User: The target is a eukaryotic glutathione peroxidase: MATSTQPQSIHDFTVKDAKGDDVDLSIYKGKVLLIVNVASQCGLTNSNYTELTTLYQKYKDQGLEILAFPCNQFGSQEPGSNEEIQNFVCTRFKAEYPIFDKVDVNGATAAPIYKFLKSAKGGLFGDGIKWNFSKFLVDKEGKVVDRYAPTTSPLSIEKDVKKLLEKA
The starting design is a 77-residue minibinder: DEEEEELIREAEELFKYIYDAVEESAKRDEELTEEEIREILERIAEQYERMKEYKALKELLEALKEFMRYMEELLRR

Here is the predicted structure of the unmutated complex.
């Protein structure tokens, strides 16, 4: 029997981690999530990863989680294997937040989670992801509450993160 | 390749310029002038023409087309 139920929460999705194992996102119930498509060879890489790590260290014990999804669709700036990507980000930027399996974010091959994110919050220039380091903010109930352009720095999102974390 | 990498860097600078221009307009509640819009459109078209033969830049080219569509819509208002 096939279900016709549309997902209504990020928690309804299962994604692949860097090793190819399933991760049911219901494990993030009660956490505020910042979901970011990332790349290792972009002009925005150093600033974004540095600030994501800073933000995570400040709020991880208060319930912030960062879910990073490598994507090679924008200028082929994420060509490495999951292992190479993990080693780079962890060694260079001390990232302790999860880095997932590489995904597509646009087109017919877009991961189901990105089809959901884009439909839940459109961008100014349309729903498509335009570049590396687009950001989606998700509340404790798994609802997508905001979307940020690639040029929006992670630390500029801090006020919105605090607001969601303070919500009971 | 070096030429492709340069085109990517140029596109990223143009994307930042477009995002900054539109976000500043919204923050100040001041519409972009027709002259500003036409300048942005000209830069988008020039960048697109230089990149259009590079298959690896497909998603960046799609982004340029969407920026162009947005700017053209502003001129029609």
């Amino acid at each position: 029997m096939a279900t016709s139920t549309q997902p209504q929460s990020i928690h309804d999705f299962t994604v692949k981690d860097a090793k190819g194992d399933d991760v049911d996102l219901s494990i993030y119930k009660g956490k505020v999530l910042l979901i970011v498509n990332v790349a290792s060879q972009c002009g925005l890489t150093n600033s974004n990863y540095t600030e994501l790590t800073t933000l995570y260290q400040k709020y991880k014990d208060q319930g912030l989680e960062i879910l990073a999804f490598p994507c090679n669709q924008f200028g082929s700036q994420e060509p490495g294997s999951n292992e190479e990507i993990q080693n780079f980000v962890c060694t260079r930027f001390k990232a302790e937040y999860p880095i997932f399996d590489k995904v597509d974010v646009n087109g017919a091959t877009a991961a189901p989670i990105y089809k959901f994110l884009k439909s839940a919050k459109g961008g100014l220039f349309g729903d498509g992801i335009k570049w590396n380091f687009s950001k989606f903010l998700v509340d404790k109930e798994g609802k997508v509450v905001d979307r940020y352009a690639p040029t929006t720095s992670p630390l500029s999102i801090e006020k919105d993160v605090k607001k969601l974390l303070e919500k009971a | 390749d070096e030429e492709e990498e340069e085109l990517i860097r140029e596109a990223e600078e143009l994307f930042k310029y477009i995002y900054d221009a539109v976000e500043e307009s919204a923050k100040r509640d001041e519409e972009l002038t027709e002259e500003e819009i036409r300048e942005i459109l000209e830069r988008i078209a020039e960048q697109y023409e230089r990149m259009k033969e590079y298959k690896a830049l497909k998603e960046l080219l799609e982004a340029l087309k969407e920026f162009m569509r947005y700017m053209e819509e502003l001129l029609r208002r």
How does it sit on the target?

Expert: Its first and third helices lie against target loops. On helix 1, Ile8 touches the target's Gly75, Glu12 hydrogen-bonds to Gln77, and Glu12 and Phe15 meet Trp131. Lys16 and Tyr19 reach the target's Ala149 to Thr151 stretch. Binder residues Ile18, Tyr19, Val22, Phe67 and Tyr70 gather around the hydrophobic target pair Leu124 and Phe125. On helix 3, Glu59 and Leu60 lie by the target's Phe74, while Ala63 and Glu66 meet its Lys130, with Glu66 forming a salt bridge.

Every structure and binding outcome here is a computer prediction, not a measurement.

User: What does Glu59Gln do to the binder?

Expert: Computed binding goes down sharply. Glu59 rests against the target's Gln73, Phe74 and Asn106 and hydrogen-bonds to Asn106. Gln keeps that bond but fits less closely against Asn106, and the binder's Leu60 shifts from target Phe74 to Trp131. Since the two side chains have nearly the same shape, the negative charge probably matters.

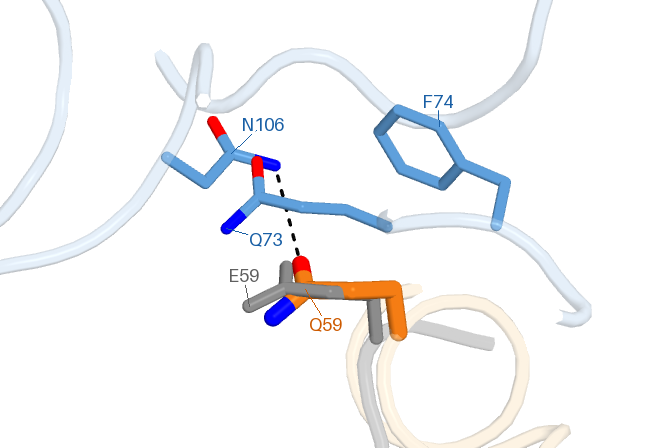
Glu59Gln beside target Gln73, Phe74 and Asn106, with the old side chain gray, the new one orange and target residues blue. Each close-up shows one of several predicted models, with close polar atoms joined by dashes; the text counts only contacts that most of the models share.

User: And Glu59Lys?

Expert: This variant is a much poorer predicted binder than the starting design. It has no reliable placement on the target, so its contacts are unknown. Lysine reverses the charge and cannot accept a hydrogen bond from the target's Asn106, which again suggests that a carboxylate suits this spot.

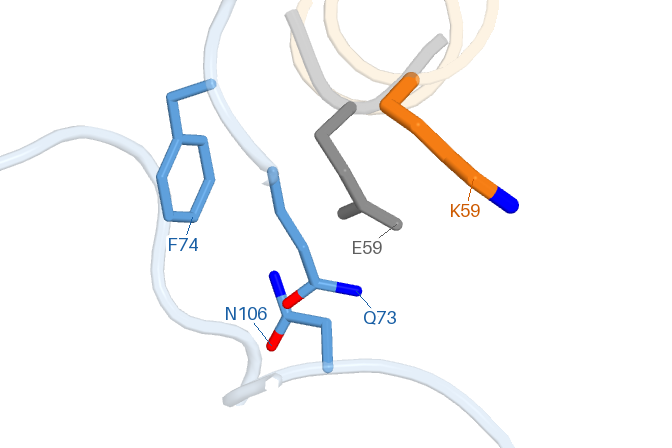
Glu59Lys laid onto the earlier design's pose, near target Gln73, Phe74 and Asn106.

User: What about Ile8Val, on helix 1?

Expert: The predicted effect is positive, and this variant becomes the incumbent, the design that later changes build on. Ile8 touches only the target's Gly75, whereas Val also reaches Gln77. The binder's Glu12 gains a hydrogen bond to the backbone of target Gly43 as well. Removing one carbon may let the helix settle closer to these loops.

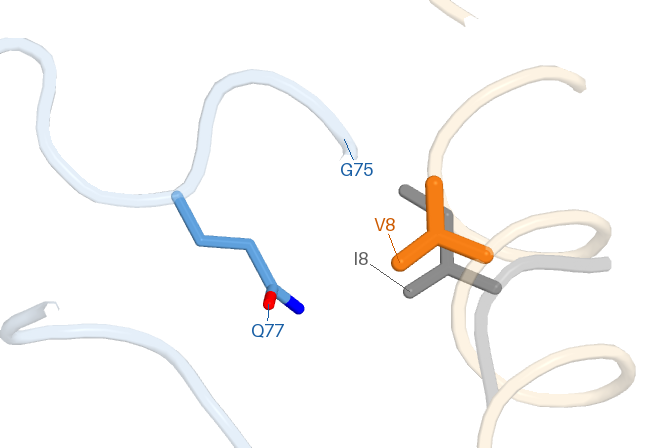
Ile8Val with target Gly75 and Gln77.

User: How does Phe15Trp compare with that incumbent?

Expert: It is predicted to destabilize the complex considerably. Phe15 lies against the target's Trp131. Trp keeps that contact, adds one with Lys130 and hydrogen-bonds to the Lys130 backbone, while the binder's Leu60 also reaches Trp131. However, Glu12 loses its hydrogen bond to target Gln77. The larger ring seems to disturb its neighbours, so added contacts need not mean a better fit.

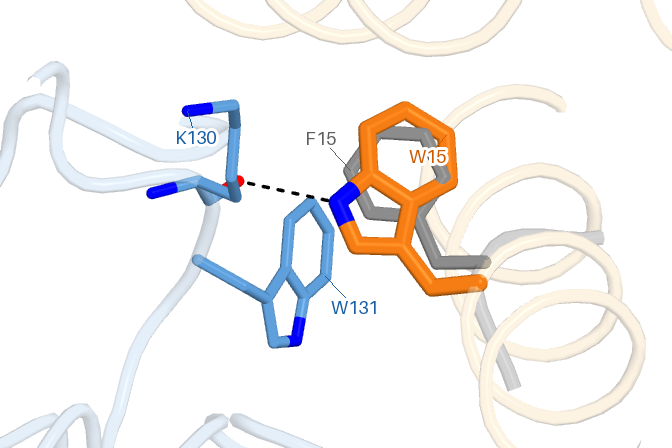
Phe15Trp with target Lys130 and Trp131.

User: What happens with Val22Ile?

Expert: Computed binding falls a long way. Val22 nestles against the target's Leu124 and Phe125, but Ile only grazes them, and the binder's Ile18 loses Phe125 too. Both side chains are hydrophobic and branched, so the likely trouble is size: an extra carbon may push apart a snug cluster.

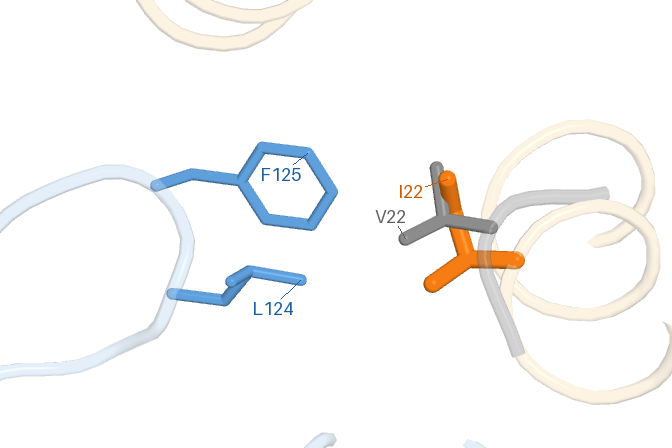
Val22Ile with target Leu124 and Phe125.

User: And Ala63Gly, on helix 3?

Expert: It is a poorer predicted binder than the incumbent. The methyl group of Ala63 rests against the target's Lys130, which Gly hardly reaches. The hydrogen bond from binder Glu12 to target Gly43 also disappears. Glycine removes a small nonpolar surface and tends to loosen helices, and either could contribute.

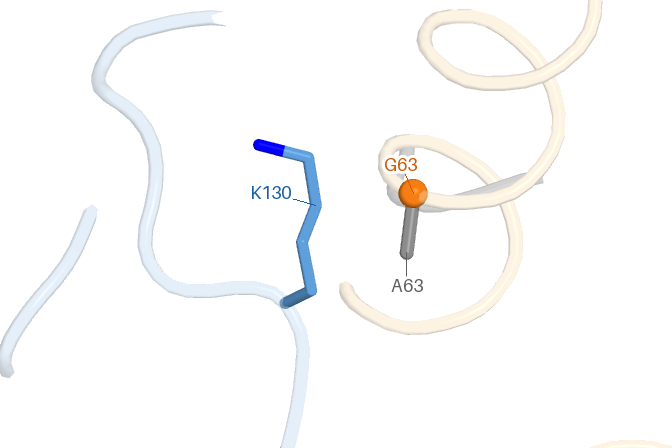
Ala63Gly with target Lys130.

User: What does Tyr70Ile do?

Expert: The predicted effect is strongly negative. Tyr70 covers the target's Leu124 and Phe125, and with Ile there the binder finds no convincing pose. Ile is hydrophobic, but it presumably lacks the reach and flat aromatic face needed to cover that pair.

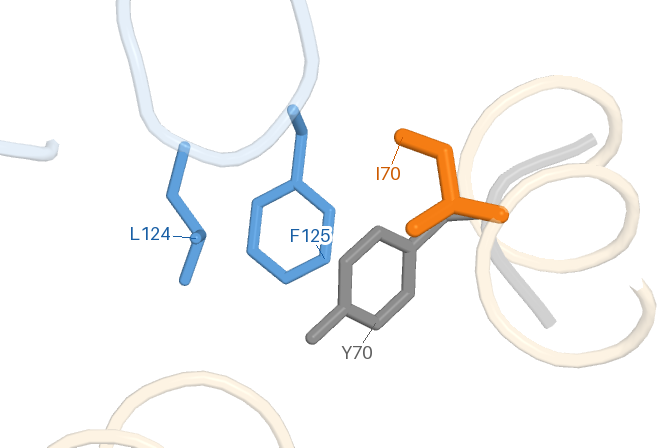
Tyr70Ile with target Leu124 and Phe125.

User: How does Glu12Met fare?

Expert: Computed binding drops steeply. Glu12 hydrogen-bonds to the target's Gln77 and Gly43 backbone while leaning on Trp131. The variant's position is too uncertain to assign contacts. Met has a similar length but no carboxylate, so the missing polar anchor is a plausible cause.

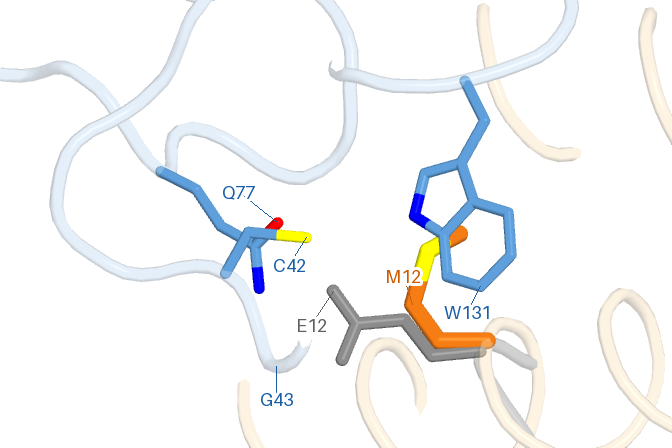
Glu12Met laid onto the earlier design's pose, near target Cys42, Gly43, Gln77 and Trp131.

User: What about Phe15Asp?

Expert: This change is predicted to destabilize the complex greatly, and no dependable pose emerges. It replaces the ring that meets the target's Trp131 with a short, charged group. That probably leaves a gap and puts a water-loving side chain against a largely nonpolar surface.

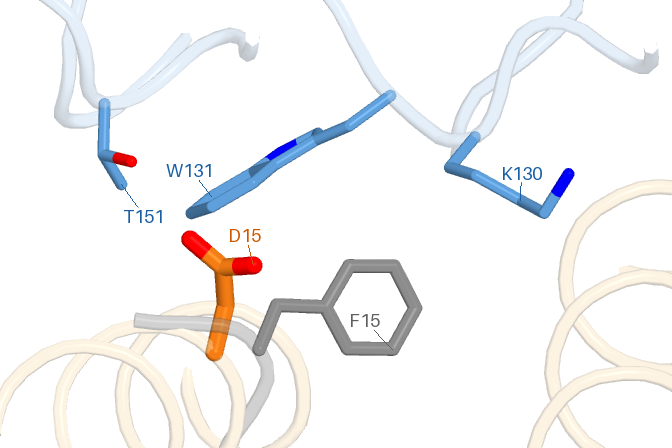
Phe15Asp laid onto the earlier design's pose, near target Lys130, Trp131 and Thr151.

User: And Val8Leu?

Expert: Computed binding goes down, so Val8 stays. Val touches the target's Gly75 and Gln77, while Leu keeps only Gly75. The binder's Glu12 moves against Gly43 and loses its hydrogen bond to Gln77, and Leu60 picks up Trp131. With Val ahead of both Ile and Leu, this position appears to suit the smaller side chain.

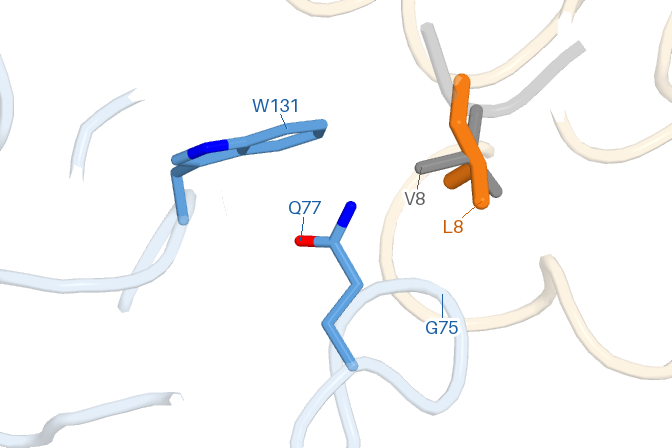
Val8Leu with target Gly75, Gln77 and Trp131.

User: What comes of Glu66Asp?

Expert: The variant is a better predicted binder and becomes the incumbent, carrying Ile8Val/Glu66Asp. In the previous incumbent, Glu66 touches the target's Lys130 but lacks the salt bridge seen in the starting design. Asp makes both the contact and the bridge. Its shorter, less flexible side chain may hold the negative charge more steadily beside the lysine.

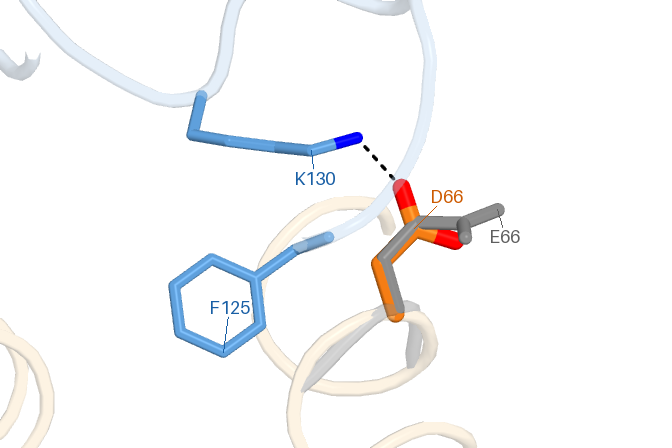
Glu66Asp with target Phe125 and Lys130.

User: How about Phe15Arg?

Expert: The predicted effect is negative and large. The incumbent's Phe15 sits against the target's Trp131, but the Arg variant cannot be placed with confidence. Arginine can stack on aromatic rings, yet here its length and charge, near target Lys130, may be hard to accommodate. Together, Trp, Asp and Arg suggest a need for a nonpolar ring of Phe's size.

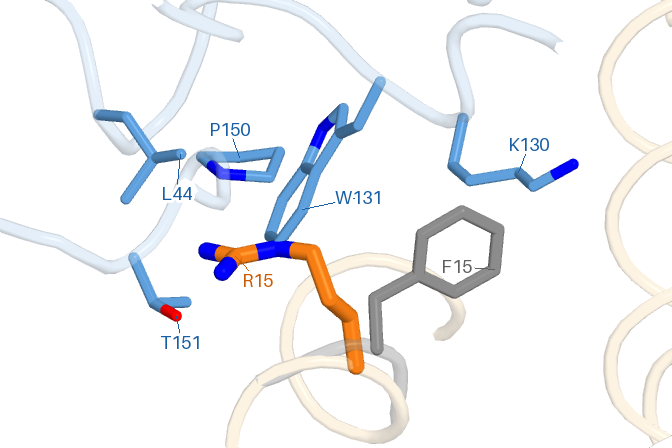
Phe15Arg laid onto the earlier design's pose, near target Leu44, Lys130, Trp131, Pro150 and Thr151.

User: What does Leu60Glu do?

Expert: It lowers computed binding. Leu60 contacts the target's Phe74. Glu retains that, adds Trp131 and hydrogen-bonds to the Gly75 backbone. Helix 1 rearranges too: the binder's Lys16 touches target Leu44 and Thr151, Val8 trades Gln77 for Trp131, and Glu12 loses its bond to Gln77. That loss, and the cost of placing a charge among aromatic rings, may outweigh the gains.

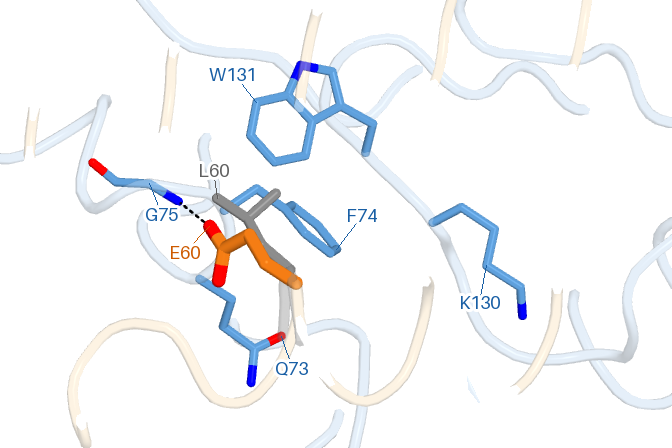
Leu60Glu with target Gln73, Phe74, Gly75, Lys130 and Trp131.

User: And Asp20Ile?

Expert: Computed binding is about the same, and the incumbent stays. Although position 20 is on helix 1, neither Asp nor Ile makes a lasting contact with the target, which probably explains why so different a side chain matters so little.

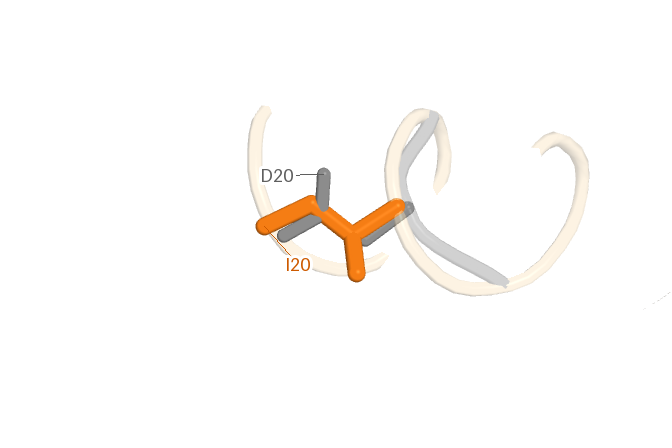
Asp20Ile, with no target residue close enough to draw.

User: What about Glu35Arg, on helix 2?

Expert: The predicted effect is neutral, and the change is not kept. Neither Glu nor Arg engages the target steadily. Charge reversal seems to be tolerated here, away from the interface, unlike at position 59.

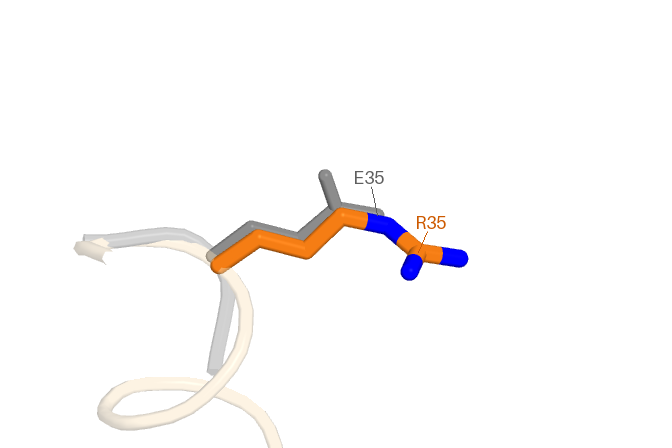
Glu35Arg, with no target residue near enough to show.

User: How does Phe67Leu fare?

Expert: It is a far poorer predicted binder. In the incumbent, Phe67 lies against the target's Phe125 and Lys130, whereas the Leu variant has no trustworthy pose. Leu preserves hydrophobicity, but probably cannot fill the same space or reproduce the ring-to-ring contact.

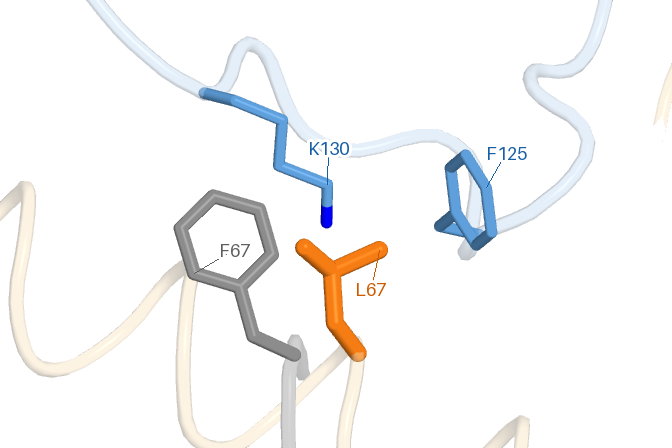
Phe67Leu with target Phe125 and Lys130.

User: And Gln47Leu?

Expert: Computed binding is essentially unchanged, so the incumbent keeps Gln47. This helix 2 position has no steady target contact with either side chain. The binder's Val22 does lose its contact with target Phe125, but the contacts don't explain why, or why that costs nothing evident.

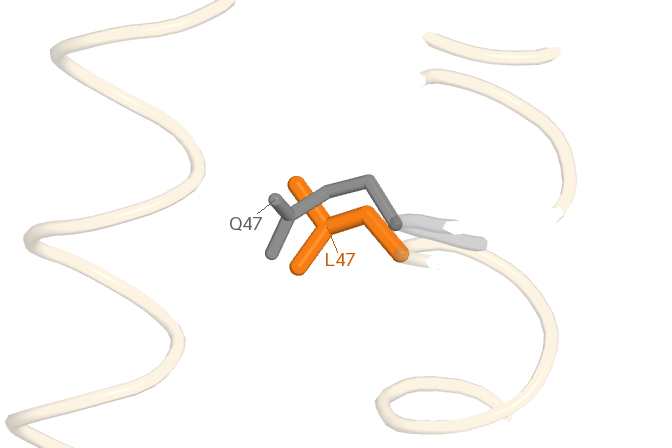
Gln47Leu, with no target residue within drawing range.

User: Which design comes out best overall?

Expert: The Ile8Val/Glu66Asp variant, which is a much better predicted binder than the starting design and has a confidently modelled interface. Its sequence is: DEEEEELVREAEELFKYIYDAVEESAKRDEELTEEEIREILERIAEQYERMKEYKALKELLEALKDFMRYMEELLRR

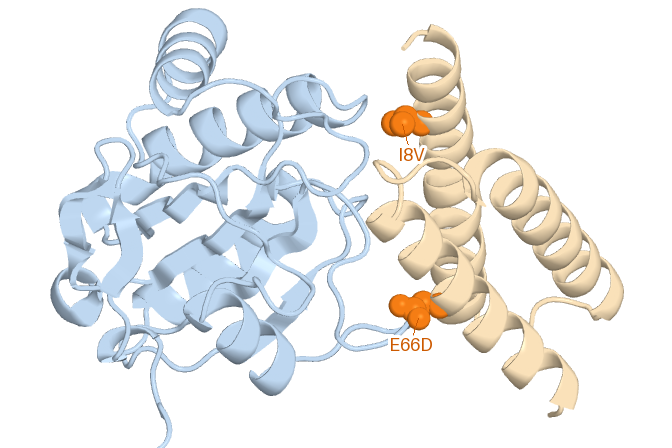
The final complex, with the target pale blue, the binder pale orange and the side chains that differ from the start as orange spheres.

User: What does this target want from a binder?

Expert: The predictions favor closely fitted hydrophobic side chains with a few well-placed acids. Around the target's Leu124 and Phe125, they favor aromatic rings at binder positions 67 and 70 and a compact Val at 22. Ile18 and Tyr19 also line this patch, though neither is varied. The target's Trp131 is best met by Phe15, its Phe74 by nonpolar Leu60, and its Gly75 and Gln77 by a small Val8.

Among the polar contacts, the predictions favor Glu12 for hydrogen bonds to the target's Gly43 backbone and Gln77, Glu59 for Asn106, and a short Asp66 for the salt bridge to Lys130, with Ala63 resting alongside.

They disfavor extra bulk at binder positions 8, 15 and 22, charge at 15 or 60, glycine at 63, aliphatic replacements for the rings at 67 and 70, and loss of the acid at 12 or 59. New contacts deserve caution when they come at the expense of Glu12's bond to the target's Gln77, since computed binding falls in each variant reported to lose it. The changes tried away from the interface, at 20, 35 and 47, make little predicted difference.